# Mutating a nanobody against a MazG domain protein

The target is NTP pyrophosphohydrolase MazG putative catalytic core domain-containing protein.

Target sequence: MESRIGLSPEELITIFNRMYLEVWAKTREKVDWESAKISKQIAEGKEVDIASLLVELMEVVITAARDGTILAIYENNEKVVEDLRQAGIELPARELTN

Starting nanobody binder, numbered sequentially rather than by an antibody scheme: EVQLVESGGGLVQAGGSLRLSCAASGSVSSARSQRWYRQAPGKQRELVASIAASDRIKYVDSVKGRFTISRDNAENTLYLQMNSLKPEDTAVYYCWDFFVSGGPYEYWGQGTQVTVSS

A model of the two together, with the target as the first chain:
């Protein structure tokens, strides 16, 4: 097996999958509600602002992708520091915060 | 806002076992990094065990083979099973939780006392 620095592909995918499931759980109720509301508006001959709804849903997804990426980078950086120290490379001590 | 509450601490004789729990109240992310720290009187707080959002687990050498970290995402609860306890394990044990949801959030529990007698 090759030596690697940082998180494995499987460890990275685990972070992404947890974020994906959380986004789905958070938005499921909103998607169901908006779908029913849109169906009623169409049946009543009303104009529907689909673009605004799409922007709202995209913002939820984009925010989750950003947050998941930040978390993945944070955990990868910690693993890289650990790997370098295990390889005998001395690094500054990480400060603990309260 | 999130609050972390530890339980399961107490007095136990050397060689005994305890199981610590850390329950999160409030809106937490399932993609989160969680740790147990401990602080003995007059000493700095030290990492004991961690379970990352990637499910990667780490232990400090002095507890390997004796302590087990685990979590139950459905109950938002972190556990530390402590077996073969020694007097040097005497400390206040703190849980720690980190996740990103709009921004980075870090939370500490208030701590639970573990006392191991000879």
């Amino acid at each position: 097996m090759e030596s690697r620095i940082g998180l494995s592909p499987e460890e990275l995918i685990t972070i992404f999958n947890r974020m994906y499931l959380e986004v789905w759980a958070k938005t499921r109720e909103k998607v169901d509600w908006e779908s029913a509301k849109i169906s009623k508006q169409i049946a009543e001959g009303k104009e529907v602002d689909i673009a605004s709804l799409l922007v709202e849903l995209m913002e939820v997804v984009i925010t989750a992708a950003r947050d998941g990426t930040i978390l993945a980078i944070y955990e990868n950086n910690e693993k890289v520091v650990e790997d370098l120290r295990q390889a005998g490379i001395e690094l500054p001590a990480r400060e603990l915060t309260n | 806002e999130v609050q972390l509450v530890e339980s399961g601490g107490g007095l136990v004789q050397a060689g005994g076992s305890l199981r610590l729990s850390c329950a999160a109240s409030g809106s937490v992310s399932s993609a989160r990094s969680q740790r147990w720290y401990r602080q003995a009187p007059g000493k700095q707080r030290e990492l004991v065990a961690s379970i990352a959002a990637s499910d990667r687990i780490k232990y400090v050498d002095s507890v390997k083979g004796r302590f087990t970290i685990s979590r139950d995402n459905a109950e938002n609860t972190l556990y530390l099973q402590m077996n073969s306890l020694k007097p040097e394990d005497t400390a206040v044990y703190y849980c720690w939780d980190f996740f990103v949801s709009g921004g980075p959030y870090e939370y500490w529990g208030q701590g639970t006392q573990v006392t191991v007698s000879s």

All structures and binding changes here are computed predictions for each variant, not measurements.

## The CDR2 loop

Candidate 1 carries Ser54Asp. The binder's Ser54 lies against target Glu11 and Ile15 and hydrogen-bonds to Glu75 through both backbone and side chain. Is the target predicted to be bound less tightly?

Result: Yes, less tightly, so the starting design remains the parent. No reliable binding arrangement emerges, but a carboxylate between two glutamates would probably be repelled.

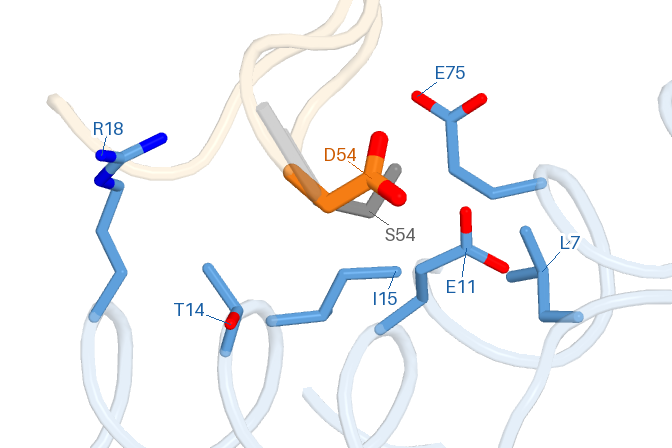
Ser54Asp, with the old side chain in gray, the new one in orange, and target residues including Glu11, Ile15 and Glu75 in blue. Here and below, any dashes link polar atoms that lie close in one sampled model; the discussion ignores those that don't recur across predictions.

Candidate 2 carries Arg56Trp. The binder's Arg56 forms a salt bridge with target Glu82 but rests against the similarly charged Lys79. What is the expected affinity change?

Result: An increase, and this becomes the parent. Trp56 touches target Leu7, Glu78, Lys79 and Glu82, and among other shifts, binder Asp61 gains a salt bridge to target Arg85. The neutral indole probably relieves repulsion while covering the aliphatic parts of these side chains.

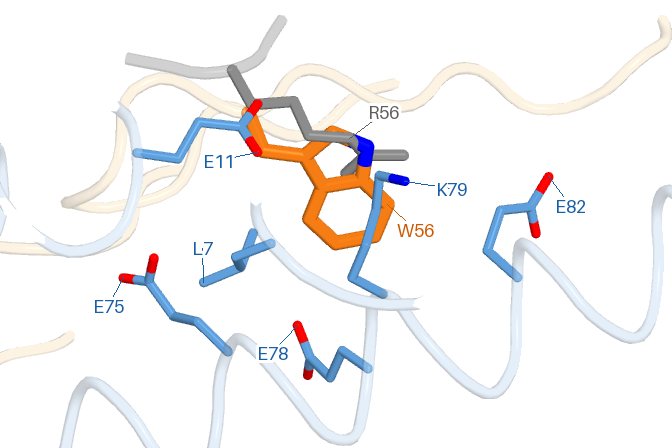
Arg56Trp beside target Leu7, Glu78, Lys79 and Glu82.

## The CDR3 loop

Candidate 3 carries Ser101Asp. In the parent, Ser101 hydrogen-bonds to target Glu22 and Lys26. Does the mutation strengthen modelled binding?

Result: No, predicted binding gets weaker. Asp101 finds no lasting partner, and binder Trp56 and Val100 lose touch with target Leu7 and Leu71, respectively. The target's nearby acidic residues may make a negative charge awkward in this version of the loop.

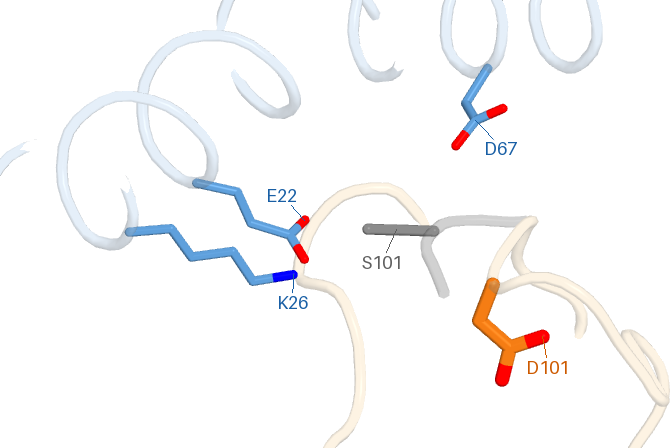
Ser101Asp with target Glu22, Lys26 and Asp67.

Candidate 4 carries Val100Ala, shortening a binder side chain that rests on target Asp67 and Leu71. Is predicted binding lost?

Result: Yes, it declines sharply. Ala100 still reaches Asp67 but no longer Leu71, suggesting that valine's branched side chain supplies important hydrophobic contact.

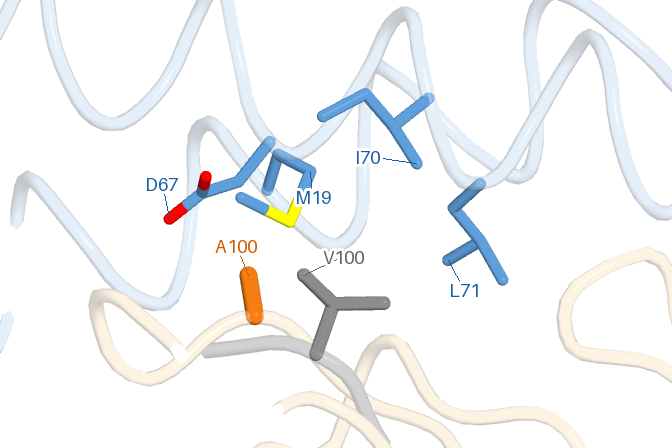
Val100Ala near target Asp67, Ile70 and Leu71.

## CDR2 and its combinations with CDR3

Candidate 5 carries Ser54Leu. The parent's Ser54 touches target Leu7, Glu11 and Ile15 and hydrogen-bonds to Glu75. Is the mutation expected to hurt binding?

Result: Yes, predicted binding suffers greatly. The binder cannot be placed with confidence. Leucine lacks the hydroxyl and is probably too bulky for this spot, despite its hydrophobic neighbors.

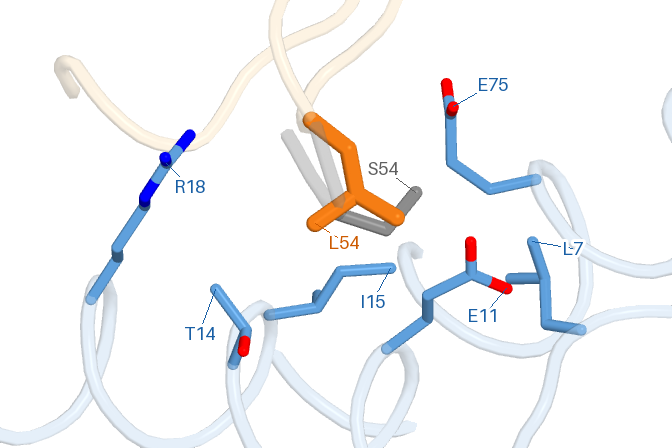
Ser54Leu among target Leu7, Glu11, Ile15 and Glu75.

Candidate 6 combines Asp55Gly, Trp56Arg and Ser101Asp. The parent's Asp55 forms a salt bridge with target Arg18, Trp56 covers the target patch around Lys79, and Ser101 bonds to target Glu22 and Lys26. Does the modelled binder bind more or less avidly?

Result: Far less avidly, it seems, with no dependable structure to inspect. Removing both the salt bridge and the indole could explain this, but the share due to Asp55Gly is unknown.

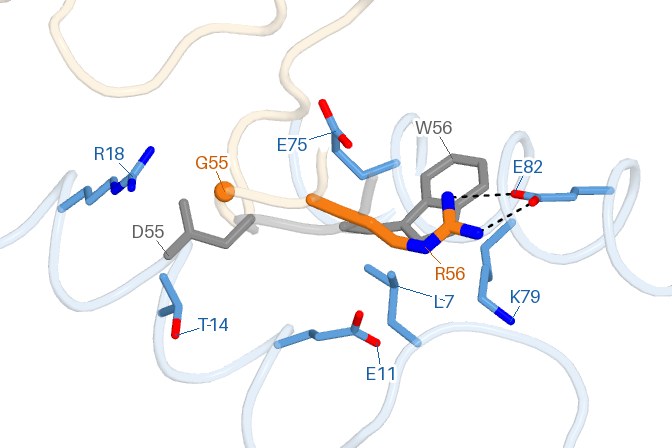
Trp56Arg and Asp55Gly with target Arg18, Lys79 and Glu82.

Candidate 7 combines Trp56Arg, Ser101Asp and Pro104Ile. Binder Trp56 and Ser101 have the contacts just described, while Pro104 has no consistent partner. Is the target predicted to be bound less tightly?

Result: Yes, less tightly. Arg56 pairs with target Glu82, Asp101 pairs with target Lys26 but approaches the acidic Asp67, and Ile104 meets target Tyr74. Arg56 and Asp101 were each less favorable in single comparisons, and Ile104 apparently does not offset them.

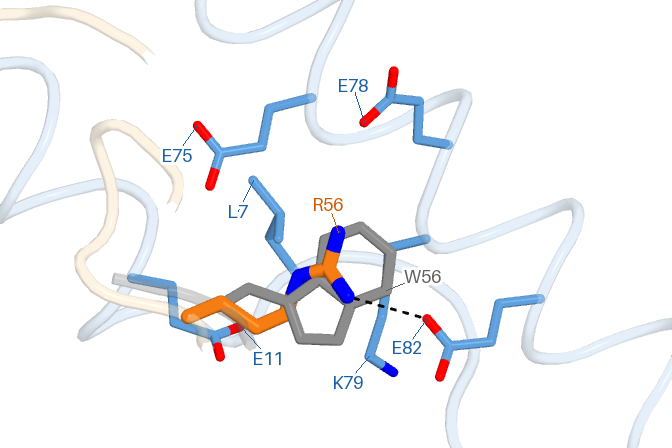
Trp56Arg beside target Leu7, Glu78, Lys79 and Glu82.

Candidate 8 combines Ser54Ala, Lys58Arg and Phe98Arg. In the parent, Ser54 bonds to target Glu75, Lys58 leans on target Glu82, and Phe98 grazes target Leu71. What is the expected affinity change?

Result: A decrease, even though Arg58 and Arg98 form salt bridges with target Glu82 and Glu78, respectively. Ala54 keeps the backbone bond to Glu75 but loses the side-chain one. That loss may matter, although the mutations cannot be judged separately.

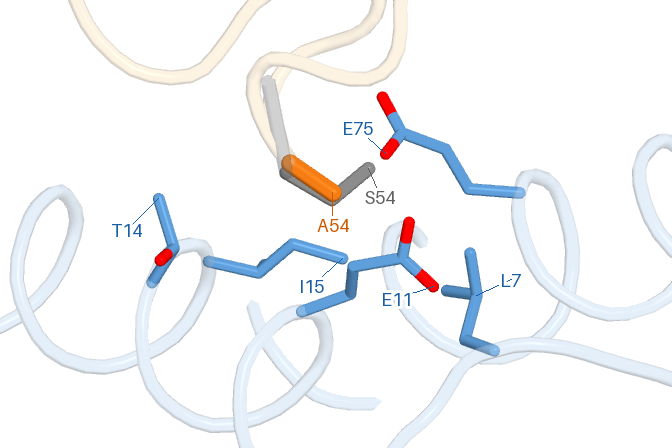
Ser54Ala among target Leu7, Glu11, Ile15 and Glu75.

## CDR1 and the neighboring loops

Candidate 9 carries Ala31Trp. The binder's small Ala31 sits against target Met19. Does the mutation strengthen modelled binding?

Result: No, predicted binding gets much weaker. Trp31 touches target Arg18, Met19, Glu22, Asp67, Gly68 and Leu71 and hydrogen-bonds to Glu22. These added contacts do not explain the decline, though the ring may crowd a space better suited to a methyl group.

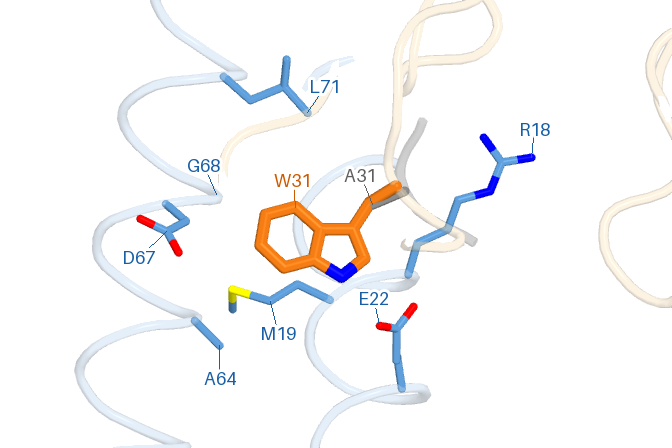
Ala31Trp with target Arg18, Met19, Glu22, Asp67 and Leu71.

Candidate 10 combines Arg35Lys, Ser54Val and Phe98Val. The parent's Arg35 forms a salt bridge with target Glu78, Ser54 bonds to target Glu75, and Phe98 brushes target Leu71. Is predicted binding lost?

Result: Yes, it declines. Lys35 keeps the salt bridge, Val98 keeps the faint contact, and the binder's framework newly meets target Leu96. Val54 touches target Glu11, Thr14 and Ile15 but no longer bonds to Glu75, a plausible cause that this combination does not isolate.

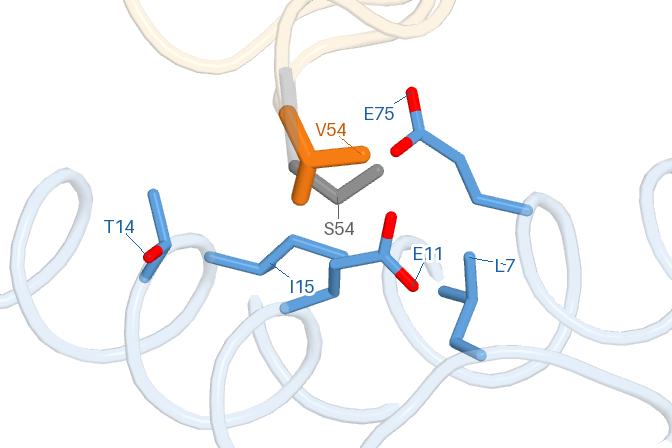
Ser54Val near target Glu11, Thr14, Ile15 and Glu75.

Candidate 11 combines Ala52Gly, Ser101Asp and Pro104Ile. The parent's Ala52 touches target Glu75, Ser101 bonds to target Glu22 and Lys26, and Pro104 makes no persistent contact. Is the combination expected to hurt binding?

Result: No, it is predicted to help, and all three mutations join Trp56 in the new parent. Gly52 only skims target Arg18 and Glu75, Asp101 forms a salt bridge with target Lys26 while lying near Asp67, and Ile104 grazes target Ile70. Binder Ala31 regains contact with target Arg18, and binder Gly102 regains a backbone bond to Asp67.

Several of these contacts also appear in candidate 7, so they do not fully explain the gain. The loops may settle better together, but no single mutation can be credited.

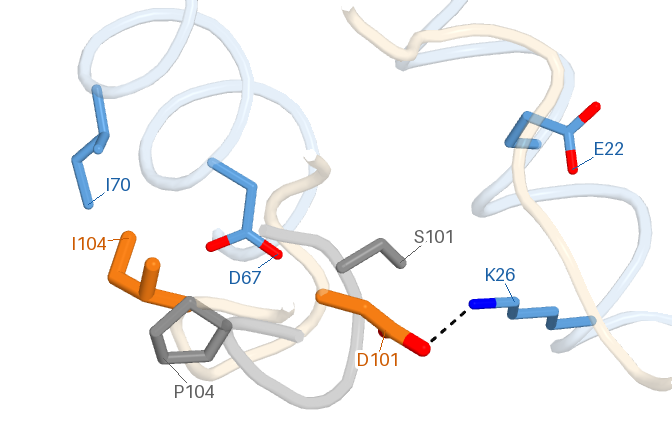
Ser101Asp and Pro104Ile with target Glu22, Lys26, Asp67 and Ile70.

## Around target Glu75 and Glu22

Candidate 12 carries Ser54Lys. In the new parent, Ser54 still nestles against target Leu7, Glu11 and Ile15 and bonds to Glu75. Does the modelled binder bind more or less avidly?

Result: Much less avidly, it seems, and its placement is uncertain. Lysine's charge complements the nearby glutamates, so size and hydrogen-bond geometry probably count for more than charge here.

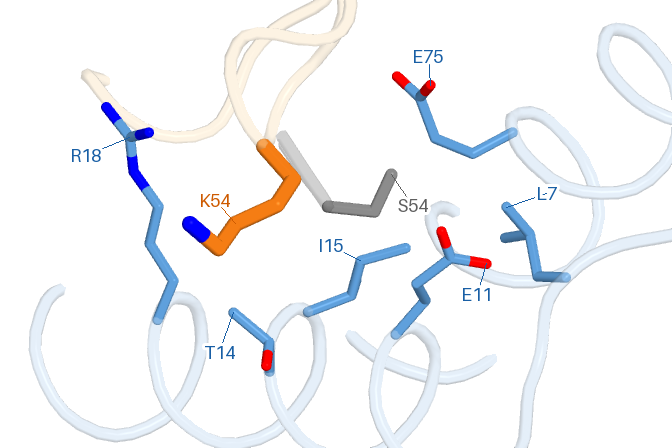
Ser54Lys among target Leu7, Glu11, Ile15 and Glu75.

Candidate 13 combines Ser29Thr, Ser54Asp and Ile104Leu. The parent's Ser29 touches target Glu22, Ser54 bonds to target Glu75, and Ile104 just reaches target Ile70. Is the target predicted to be bound less tightly?

Result: Yes, far less tightly. Thr29 and Leu104 keep the old contacts, whereas Asp54 loses the hydrogen bonds and sits close to the negative charges of target Glu11 and Glu75. It is the likeliest cause, given its effect alone in candidate 1.

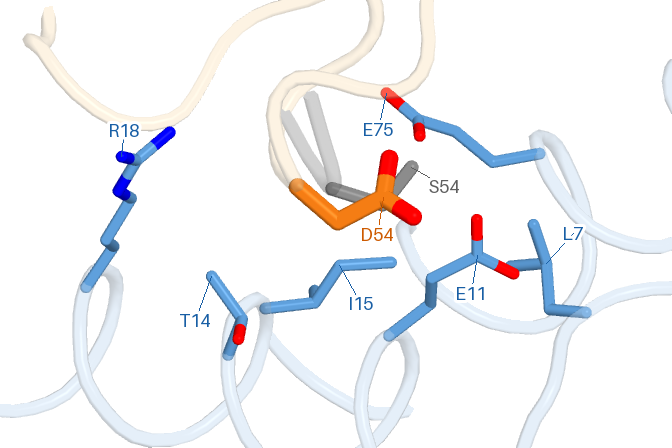
Ser54Asp beside target Glu11, Thr14, Ile15 and Glu75.

Candidate 14 carries Ser29Ile, replacing a CDR1 serine that rests against target Glu22. What is the expected affinity change?

Result: None to speak of, and the parent is retained. Ile29 still touches Glu22, although binder Ser30 loses its backbone bond to that residue. Position 29 seems able to accept a larger, nonpolar side chain.

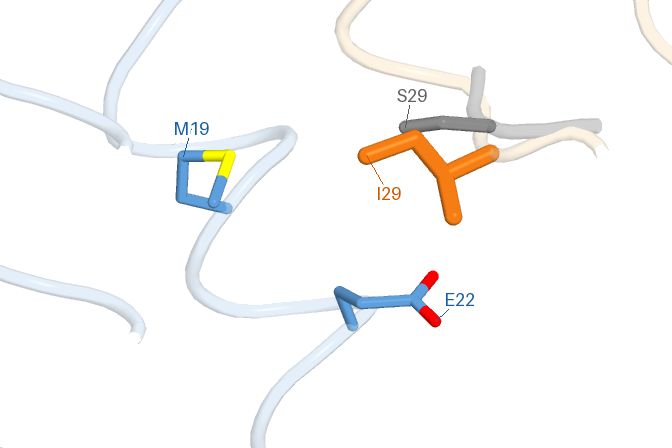
Ser29Ile near target Met19 and Glu22.

Candidate 15 combines Ser54Asn, Asp55Tyr and Phe98Met. The parent's Ser54 bonds to target Glu75, Asp55 pairs with target Arg18, and Phe98 now lies against target Leu71 and Tyr74. Does the combination strengthen modelled binding?

Result: No, predicted binding gets much weaker, and no trustworthy arrangement is found. A small hydroxyl side chain, a charge pair and an aromatic contact are all replaced at once, so any of these changes could contribute.

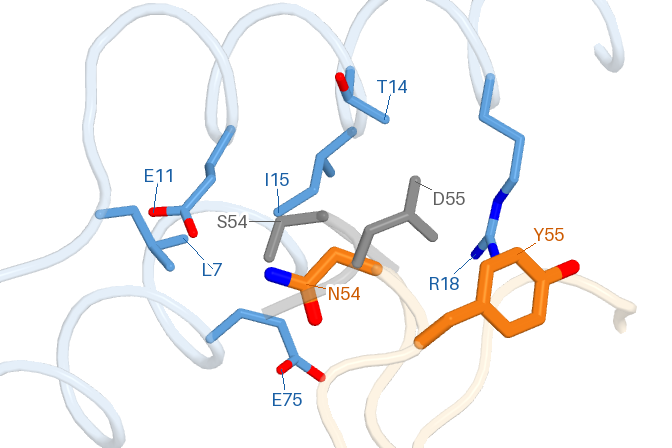
Ser54Asn and Asp55Tyr with target Glu11, Ile15, Arg18 and Glu75.

## Backbone contacts in CDR3 and CDR2

Candidate 16 carries Gly102Asp. The binder's Gly102 makes a backbone hydrogen bond to target Asp67. Is predicted binding lost?

Result: No, it is preserved at about the same level, and the parent stays. Asp102 keeps the backbone bond, touches target Thr63 and forms a salt bridge with target Arg66. The cost of stripping water from the charges may cancel that benefit.

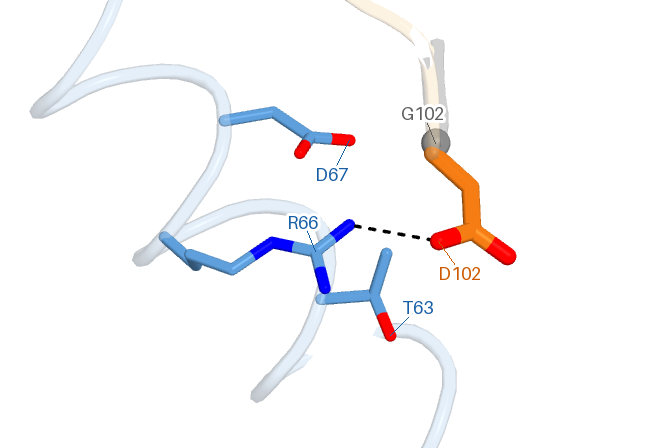
Gly102Asp beside target Thr63, Arg66 and Asp67.

Candidate 17 carries Ala53Lys. The binder's Ala53 touches target Leu71 and makes backbone hydrogen bonds to Arg18 and Glu75. Is the mutation expected to hurt binding?

Result: Yes, predicted binding suffers badly. Lys53 keeps those interactions and also presses against target Ile15 and Arg18, while binder Ser54 loses contact with target Leu7. The contacts hardly account for so large a drop, but confining a long, charged side chain among hydrophobic residues and an arginine may be costly.

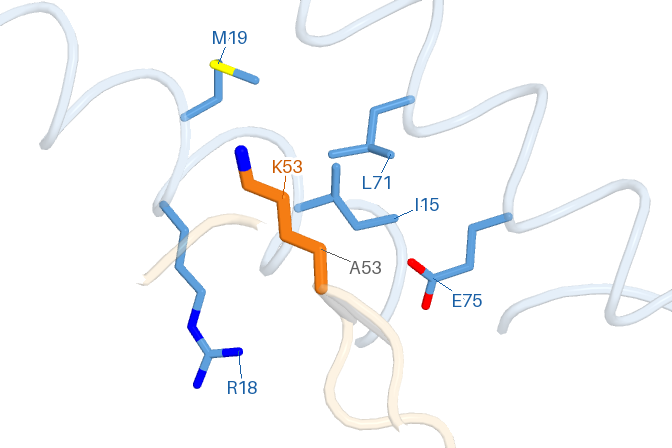
Ala53Lys among target Ile15, Arg18, Leu71 and Glu75.

## The whole interface

The best design is candidate 11, carrying Ala52Gly, Arg56Trp, Ser101Asp and Pro104Ile. It is predicted to bind far better than the start, with moderate confidence in the modelled interface.

Final sequence: EVQLVESGGGLVQAGGSLRLSCAASGSVSSARSQRWYRQAPGKQRELVASIGASDWIKYVDSVKGRFTISRDNAENTLYLQMNSLKPEDTAVYYCWDFFVDGGIYEYWGQGTQVTVSS

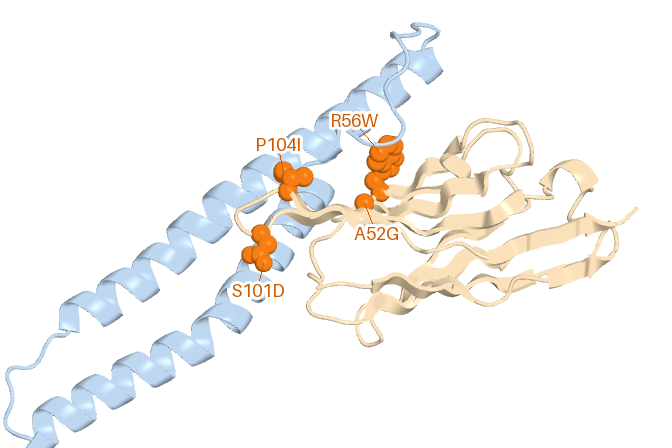
The final complex, with the target in pale blue, the binder in pale orange, and side chains that differ from the start as orange spheres.

The predictions favor a CDR2 with small residues facing target Glu75: Ala53, which bonds through its backbone, and Ser54, which adds its hydroxyl. Beside them, position 56 does better with a broad, neutral tryptophan than with an arginine against target Lys79. In the other loops, they favor a small Ala31 against target Met19 and a hydrophobic Val100 large enough to reach target Leu71.

The best design also keeps salt bridges from binder Arg35, Asp55, Lys58 and Asp61 to target Glu78, Arg18, Glu82 and Arg85, respectively, and the ring of binder Phe98 against target Leu71 and Tyr74, though none of these positions was mutated alone. Binder Gly52, Asp101 and Ile104 are favored as a set alongside Trp56, while Ile29 and Asp102 are tolerated without gain.

The predictions argue against bulky or charged residues at binder position 54, lysine at 53, tryptophan at 31, alanine at 100, and Asp101 on its own. On this target, they appear to reward a close fit at these positions more than extra contacts or salt bridges.